# Tuning a minibinder against a peptidoglycan-binding domain protein

The starting design is a 72-residue, three-helix minibinder set against a peptidoglycan-binding domain-containing protein from Streptomycetaceae. All structures and binding effects here are computed, and none has been tested experimentally.

Target sequence: MFKKYAARAGVVLGAVAMAVGATMGSASAAEGVGYIGTDTTSGSGVWCVQHLANDVARKAGRATVDEDGEWGPKTKAQVVWFQDRLGLKKDGIVGPETGDYLLYFGDQYYGGTGGYCNAKMPSDWRLGAMYVHTRLD

Starting binder: SEEERRLREADEQLVIEAKAFKILKKFIKTGDEEEAARQVEKLEREAGDNPALRRIVRRLIEAIERYIEANQ

Predicted complex (target, then binder):
């Protein structure tokens, strides 16, 4: 069905992408990683939120917050800003959906496949990002 | 200023890319190719004639196709 749409739209389909053999459901979220900002308020997960959101903020000309691994009002405000810019629910809480966006749009050294933050964040989509060649840009 | 223009352009690209990523994530969760096609068409209209924005939409289409082929 999508192939038919793509052909009608004049999209030239490229070479078959390498298939990742792992199922996405089996490795999509780190076990024991709670929602950051409610369940988790300090530690490496909070640092990852701060660092990844700050990377996006810097590129947008927005001030950064301290990357101290401690959740506070400034960190929450940074998350709300990030959520607003990316069209997410602006609840100031980092669950799997916000986590997916932080890992994808933030500093890829930390958020990308094999990066430090990849296993520290709630996320549904850790392995799925491999289908999207770093960024869609 | 030049910096303000660059930030505005980067912001436009970020917004379009975020929408593209949302479409891809929804497609992977649902398998709904018809809805994905509708959302891609909508995003193409938002991109207009802007080459950078159109590139993002093209990459989205390619990512959807890669996923479909990987799961056949």
């Amino acid at each position: 069905m999508f192939k038919k749409y793509a052909a009608r739209a004049g999209v030239v389909l490229g070479a078959v992408a390498m298939a990742v053999g792992a199922t996405m459901g089996s490795a999509s979220a780190a076990e024991g990683v709670g929602y950051i900002g409610t369940d988790t308020t300090s530690g490496s997960g909070v640092w990852c939120v701060q660092h990844l959101a700050n990377d996006v903020a810097r590129k947008a000309g927005r001030a950064t917050v301290d990357e101290d691994g401690e959740w506070g009002p400034k960190t929450k405000a940074q998350v709300v800003w990030f959520q607003d810019r990316l069209g997410l629910k602006k609840d100031g809480i980092v669950g799997p959906e916000t986590g997916d966006y932080l890992l994808y749009f933030g500093d890829q050294y930390y958020g990308g496949t094999g990066g430090y933050c990849n296993a520290k964040m709630p996320s549904d989509w850790r392995l799925g990002a491999m289908y999207v060649h770093t960024r869609l840009d | 200023s030049e910096e303000e223009r660059r930030l505005r352009e980067a912001d436009e690209q970020l917004v379009i890319e975020a929408k593209a990523f949302k479409i891809l994530k929804k497609f992977i969760k649902t398998g709904d190719e018809e809805e994905a096609a509708r959302q891609v068409e909508k995003l193409e209209r938002e991109a207009g004639d802007n080459p950078a924005l159109r590139r993002i939409v093209r990459r989205l289409i390619e990512a959807i196709e890669r996923y479909i082929e990987a799961n056949q």

Helix 1 supplies most of the interface. Its F21 lies among target aromatics Y101, Y104, F105 and W125, and its L14 rests on target L86 and F105. Binder D11, E17 and K25 form salt bridges with target R85, R135 and D100, respectively. Helices 2 and 3 meet target F2, and helix 3 also reaches target Y131 and L136.

## 1. V15E, R59V and E65I

Binder V15 grazes target R85, R59 rests against target L136, and E65 skims target F2. With all three mutated, computed binding goes down, so the starting sequence remains the working design.

The binder shifts and I65 meets target F2, A6 and L13, while E15 and V59 find no lasting partner. Reduced packing around target L136 may outweigh the new hydrophobic contacts.

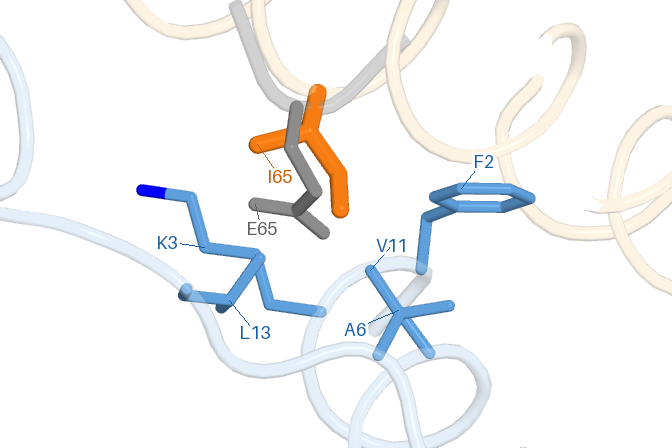
E65I near target F2, A6 and L13, with the old side chain gray, the new one orange and target residues blue. These views use one predicted model apiece and draw its polar contacts as dashes; only those that persist from model to model count as bonds in the text.

## 2. F21N, I28L and A36E

Binder F21 contacts target D100 and the aromatic cluster, I28 leans on target W125, and A36 brushes target F2. Predicted affinity decreases sharply, and the candidate is dropped.

No reliable bound arrangement emerges. Trading a phenyl ring for a small polar amide is a plausible cause, though the mutations are not separated.

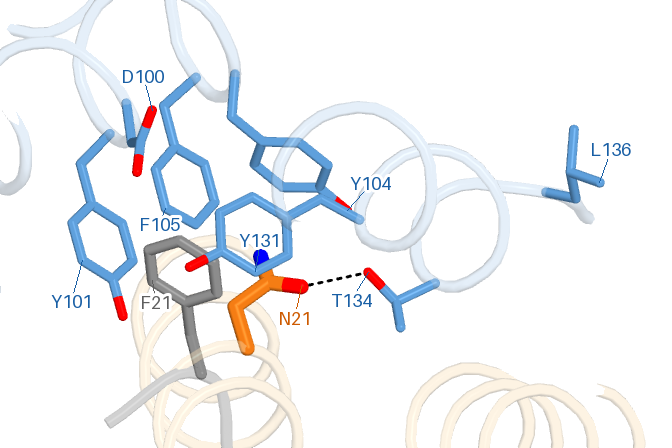
F21N with target D100, Y101, Y104 and F105.

## 3. A18W, E34L and R66W

Binder A18 sits against target L86, E34 has no stable partner, and R66 hydrogen-bonds to the backbone of target Y131. This combination is predicted to be strongly deleterious and is discarded.

The binder cannot be placed with confidence, so contacts offer no explanation. The bulky tryptophans might crowd the interface.

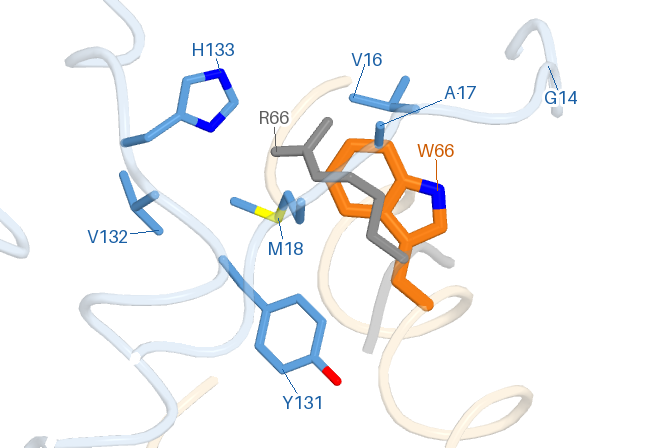
R66W with target Y131, V132 and H133.

## 4. A37I

In helix 2, A37 lies against target F2 and Y5. Enlarging it to isoleucine is predicted to be neutral, and alanine stays.

I37 adds target M1, and the binder shifts so that its I61 reaches target Y5 and A6, while its E17 stops packing against target L136. The gains and the loss may cancel.

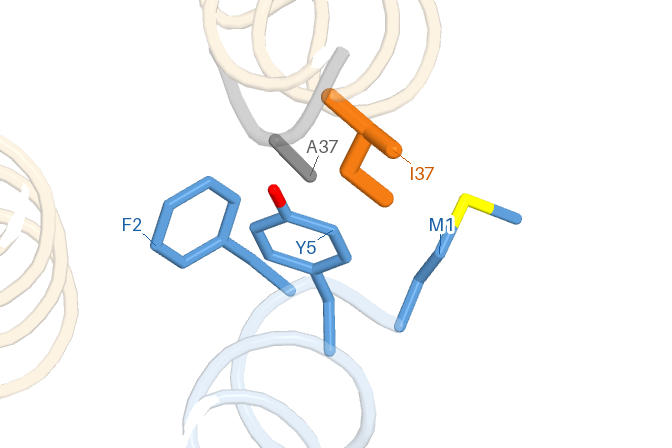
A37I beside target M1, F2 and Y5.

## 5. E17S

Binder E17 forms a salt bridge with target R135 and hydrogen-bonds to target Y104 and the backbone of L136 and D137. It also lies against target F105. Serine is expected to enhance affinity greatly, and E17S enters the working design.

S17 touches only target F105, so the contacts alone do not explain the gain. Perhaps confining a long, charged side chain here costs more in lost hydration and crowding than its bonds repay.

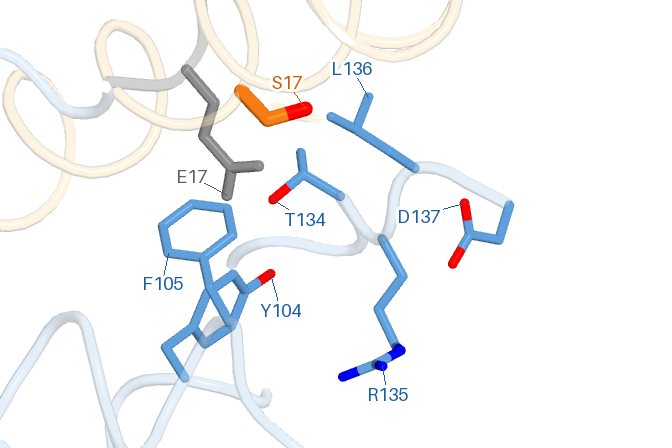
E17S among target Y104, F105, R135, L136 and D137.

## 6. A37I alongside S17

In the new working design, A37 only grazes target F2 and Y5. Isoleucine again leaves computed binding about level and is not kept.

I37 nestles against target M1, F2 and Y5, and after a shift, binder E33 hydrogen-bonds to the backbone of target F2. Extra hydrophobic bulk here seems to bring little in either background.

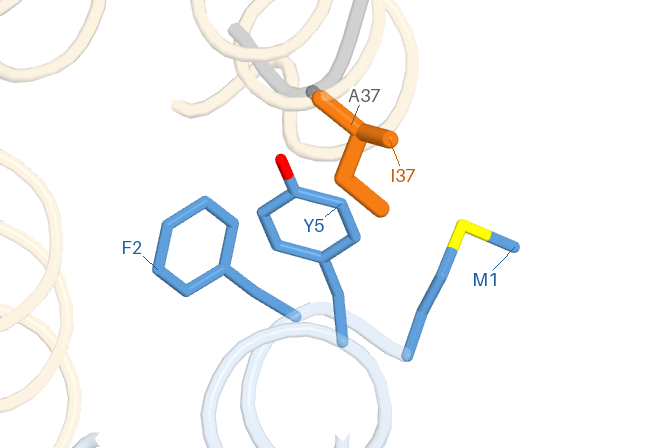
A37I near target M1, F2 and Y5, with the old binder overlaid on the new pose.

## 7. L24M

Binder L24 touches target W125 and V132. Methionine is predicted to be harmless but offers no advantage, so leucine remains.

M24 only brushes target H133, and binder I28 moves from target W125 to M130. The original packing at position 24 appears dispensable.

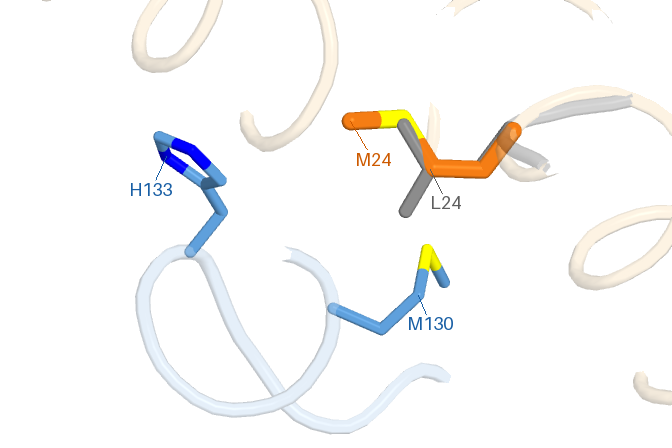
L24M near target M130 and H133, with the old binder overlaid on the new pose.

## 8. T30S, E34D and E65N

Binder T30 and E34 make no lasting target contact, and E65 skims target F2. Predicted affinity is essentially unchanged, and the working design stands.

The replacements are similarly uninvolved, which probably explains the tolerance, although the binder shifts and gives up some packing against target W125 and Y131.

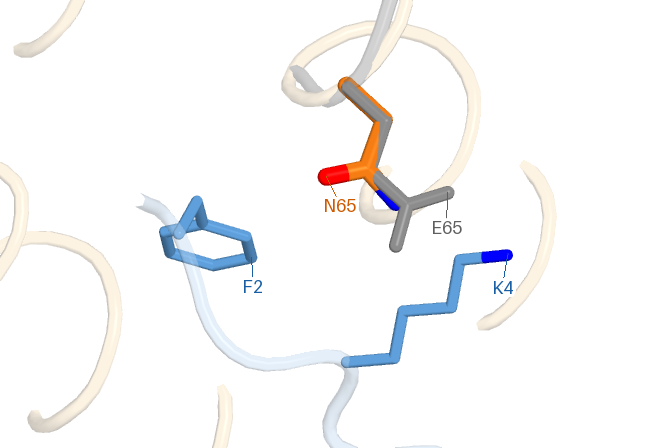
E65N near target F2 and K4, with the old binder overlaid on the new pose.

## 9. D11E, F21L and E33H

Binder D11 pairs with target R85, F21 occupies the aromatic cluster, and E33 touches target V12 and L13. Together the mutations are expected to reduce affinity, and none is retained.

E11 preserves the salt bridge, H33 meets target Y5 and A6, and L21 stays in the cluster. Leucine may match those rings less well than a flat phenyl group does, but the other mutations could contribute.

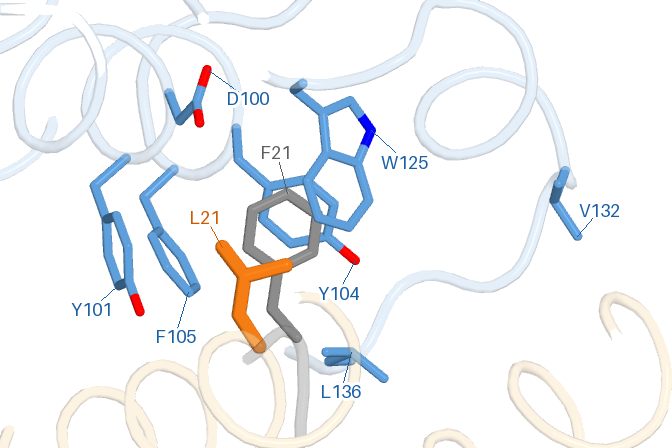
F21L among target Y101, Y104, F105, W125 and L136.

## 10. F21W, I28L and G31M

This candidate alters binder F21 in the cluster, I28 against target W125, and G31, a loop residue without a target partner. Computed binding goes down steeply, and the candidate is set aside.

W21 hydrogen-bonds to target D100, L28 moves to target M130, and M31 remains unengaged. Binder positions 21, 24, 25 and 28 all lose target W125, suggesting that the larger ring displaces helix 1. Replacing glycine could also strain the loop.

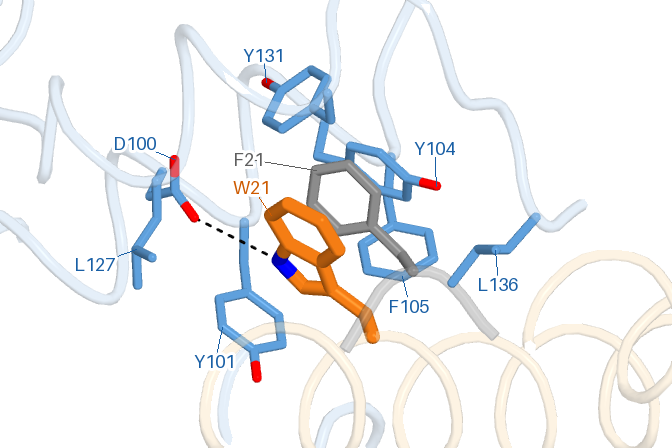
F21W with target D100, Y101, Y104, F105 and Y131.

## 11. F21E

Here the only change replaces binder F21, amid the target's aromatic rings, with glutamate. It is predicted to be very harmful, so phenylalanine stays.

The model yields no trustworthy placement. Glutamate probably both removes ring packing and brings negative charge into a hydrophobic site beside target D100.

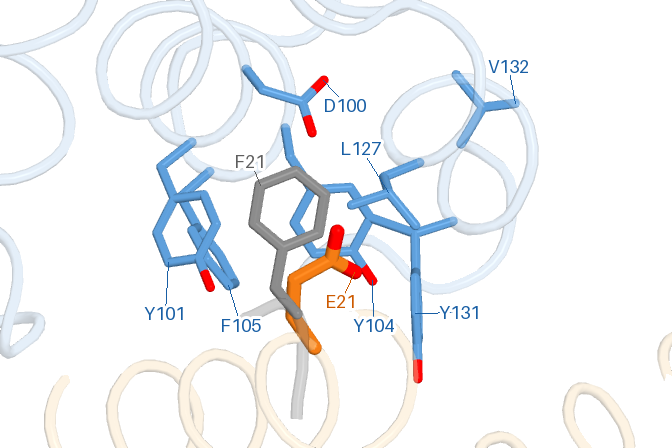
F21E with target D100, Y101, Y104 and F105.

## 12. F21W

Tryptophan now replaces binder F21 on its own, at the same cluster. Predicted affinity decreases greatly, and the mutation is rejected.

W21 still contacts target Y101, Y104 and F105, but neither it nor binder L24, K25 or I28 packs against target W125. Size and shape seem to matter beyond aromaticity. Losing W125 is unlikely to be the whole reason, since L24M sheds much of that packing harmlessly.

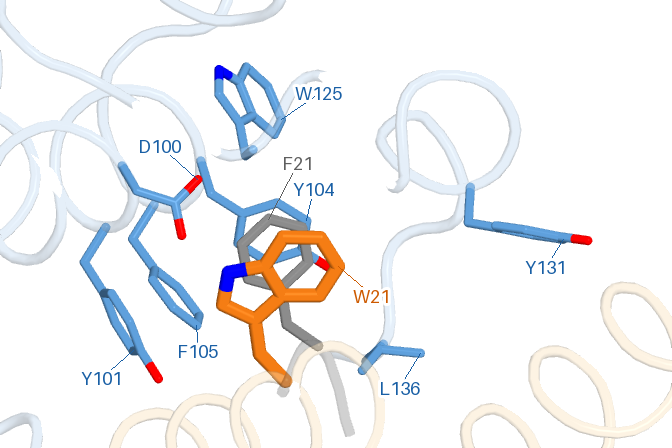
F21W with target Y101, Y104, F105, W125 and L136.

## 13. S17N, K25L and F27V

Binder S17 touches target F105, K25 pairs with target D100 and lies along W125, and F27 has no stable target contact. The set is predicted to be highly deleterious and is not adopted.

N17 gains hydrogen bonds to target Y104 and D137, L25 contacts target Y101 and W125, and V27 stays uninvolved. The lost salt bridge, renewed crowding at position 17 or poorer packing within the binder could each be responsible.

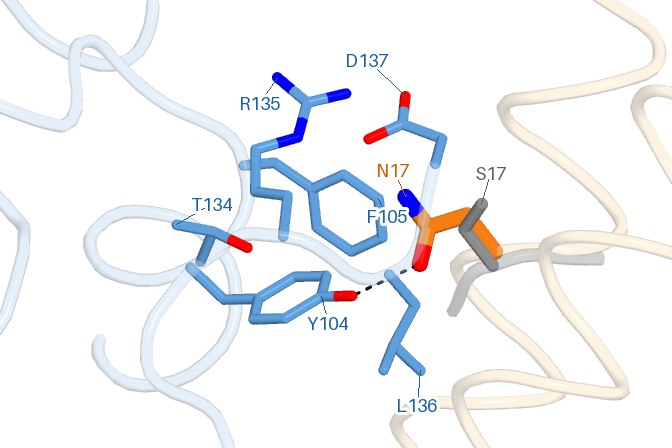
S17N beside target Y104, F105 and D137.

## 14. R59K

In the working design, R59 has no persistent target partner. Lysine is predicted to be neutral, and arginine is retained.

Binder K59 reaches target T134 and L136. The swap conserves charge, and contacts from such a flexible side chain may be worth little.

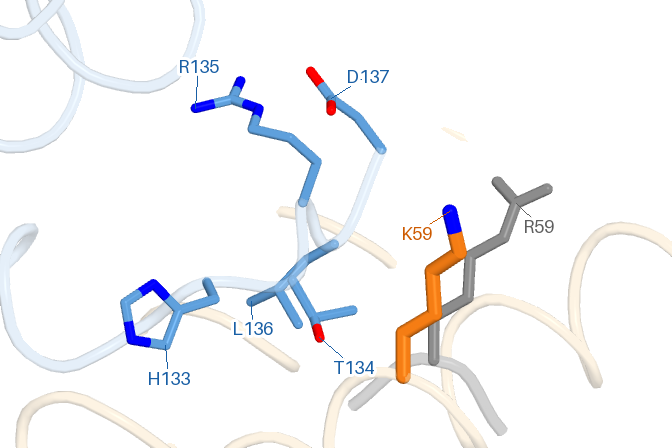
R59K near target T134, R135 and L136.

## 15. L24V

Binder L24, against target W125 and V132, is shortened to valine. Computed binding holds about steady, leaving the working design as it is.

The binder shifts, and V24 makes no consistent target contact. As with methionine, this suggests that position 24 contributes little.

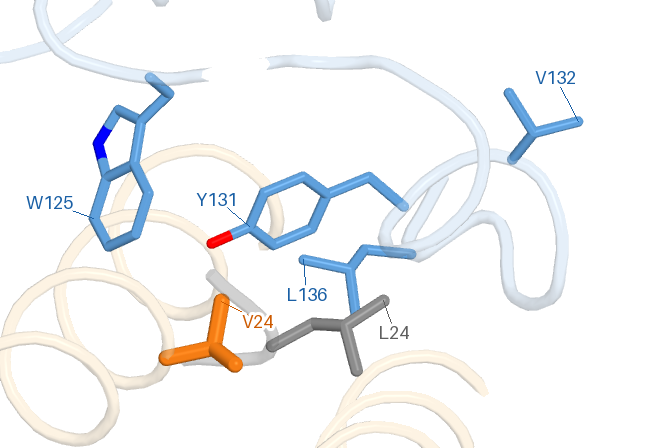
L24V with target W125, Y131, V132 and L136.

## 16. A18G, A37D and R66E

Binder A18 rests on target L86, A37 grazes target F2 and Y5, and R66 now lacks a stable partner. Predicted affinity increases, and all three mutations join the working design.

E66 lies against target V132 and H133 and hydrogen-bonds to the backbone of H133 and T134, as well as to the T134 side chain. A carboxylate suits such amide and hydroxyl donors. D37 meets the oppositely charged target K3. G18 makes only light contact and may let helix 1 settle, as binder L14 now reaches target W81. No single mutation can be given the credit.

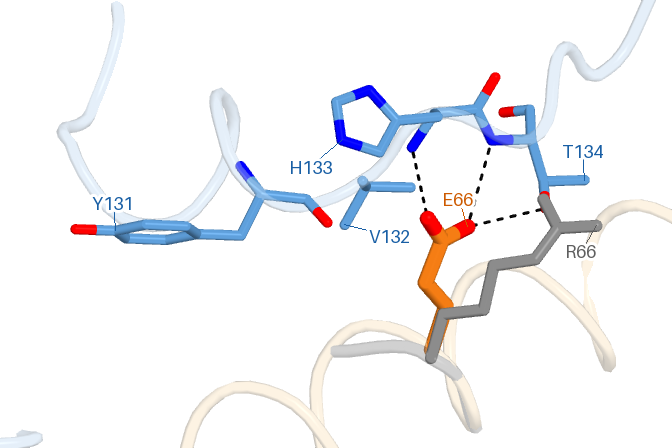
R66E beside target V132, H133 and T134, with the old binder overlaid on the new pose.

## 17. G18A, V40A and A63E

Binder G18 skims target L86, Y101 and F105, V40 contacts target F2, and A63 rests on target T134. These mutations are expected to reduce affinity substantially and are not carried forward.

A18 regains target L86 and E63 hydrogen-bonds to target T134, but A40 loses target F2. Binder L14 also parts from target W81, and binder E66 from target V132. Added bulk at close approaches, repulsion between binder E63 and E66, or the missing valine may be to blame.

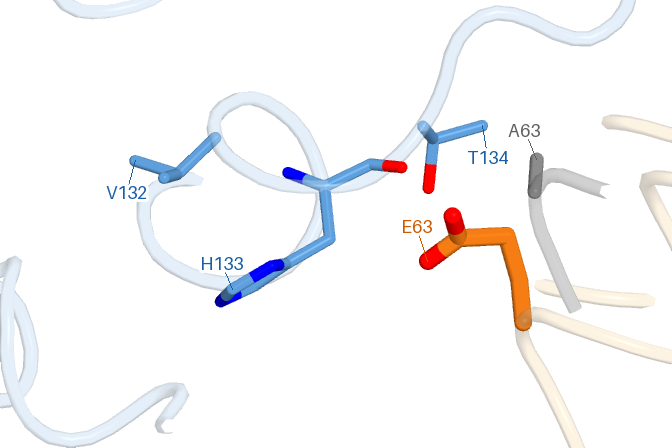
A63E near target V132, H133 and T134.

## The resulting design

Candidate 16 is the best overall. It carries E17S, A18G, A37D and R66E, has a confidently modeled interface, and is predicted to bind far better than the start.

Final binder: SEEERRLREADEQLVISGKAFKILKKFIKTGDEEEADRQVEKLEREAGDNPALRRIVRRLIEAIEEYIEANQ

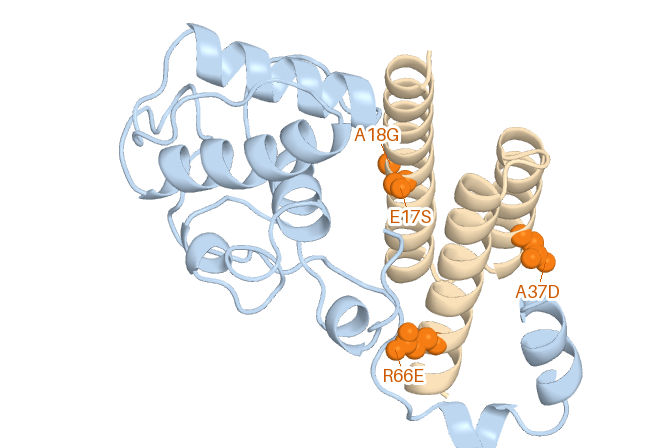
The final complex, with the target pale blue, the binder pale orange and side chains that differ from the start as orange spheres.

## What this target wants from a binder

The predictions favor phenylalanine at binder position 21, against target Y101, Y104 and F105, and a small serine rather than glutamate at 17. Single mutations support both preferences. Glycine at 18, aspartate at 37 near target K3, and glutamate at 66 against the target's H133–T134 loop are favored as a group.

The modeled interface also uses hydrophobic binder residues, with L14 against target W81 and L86, and V40 and I64 against target F2. Acidic binder D11 pairs with target R85, and basic binder K25 with target E97 and D100, although none of these is tested alone.

Positions 24 and 59 tolerate conservative changes, and extra hydrophobic bulk at 37 brings no predicted benefit. The predictions argue against charge or a larger ring at 21 and, less directly, against enlarging 17, 18 or 63. At those positions they favor a compact side chain, even when a larger one could add hydrogen bonds.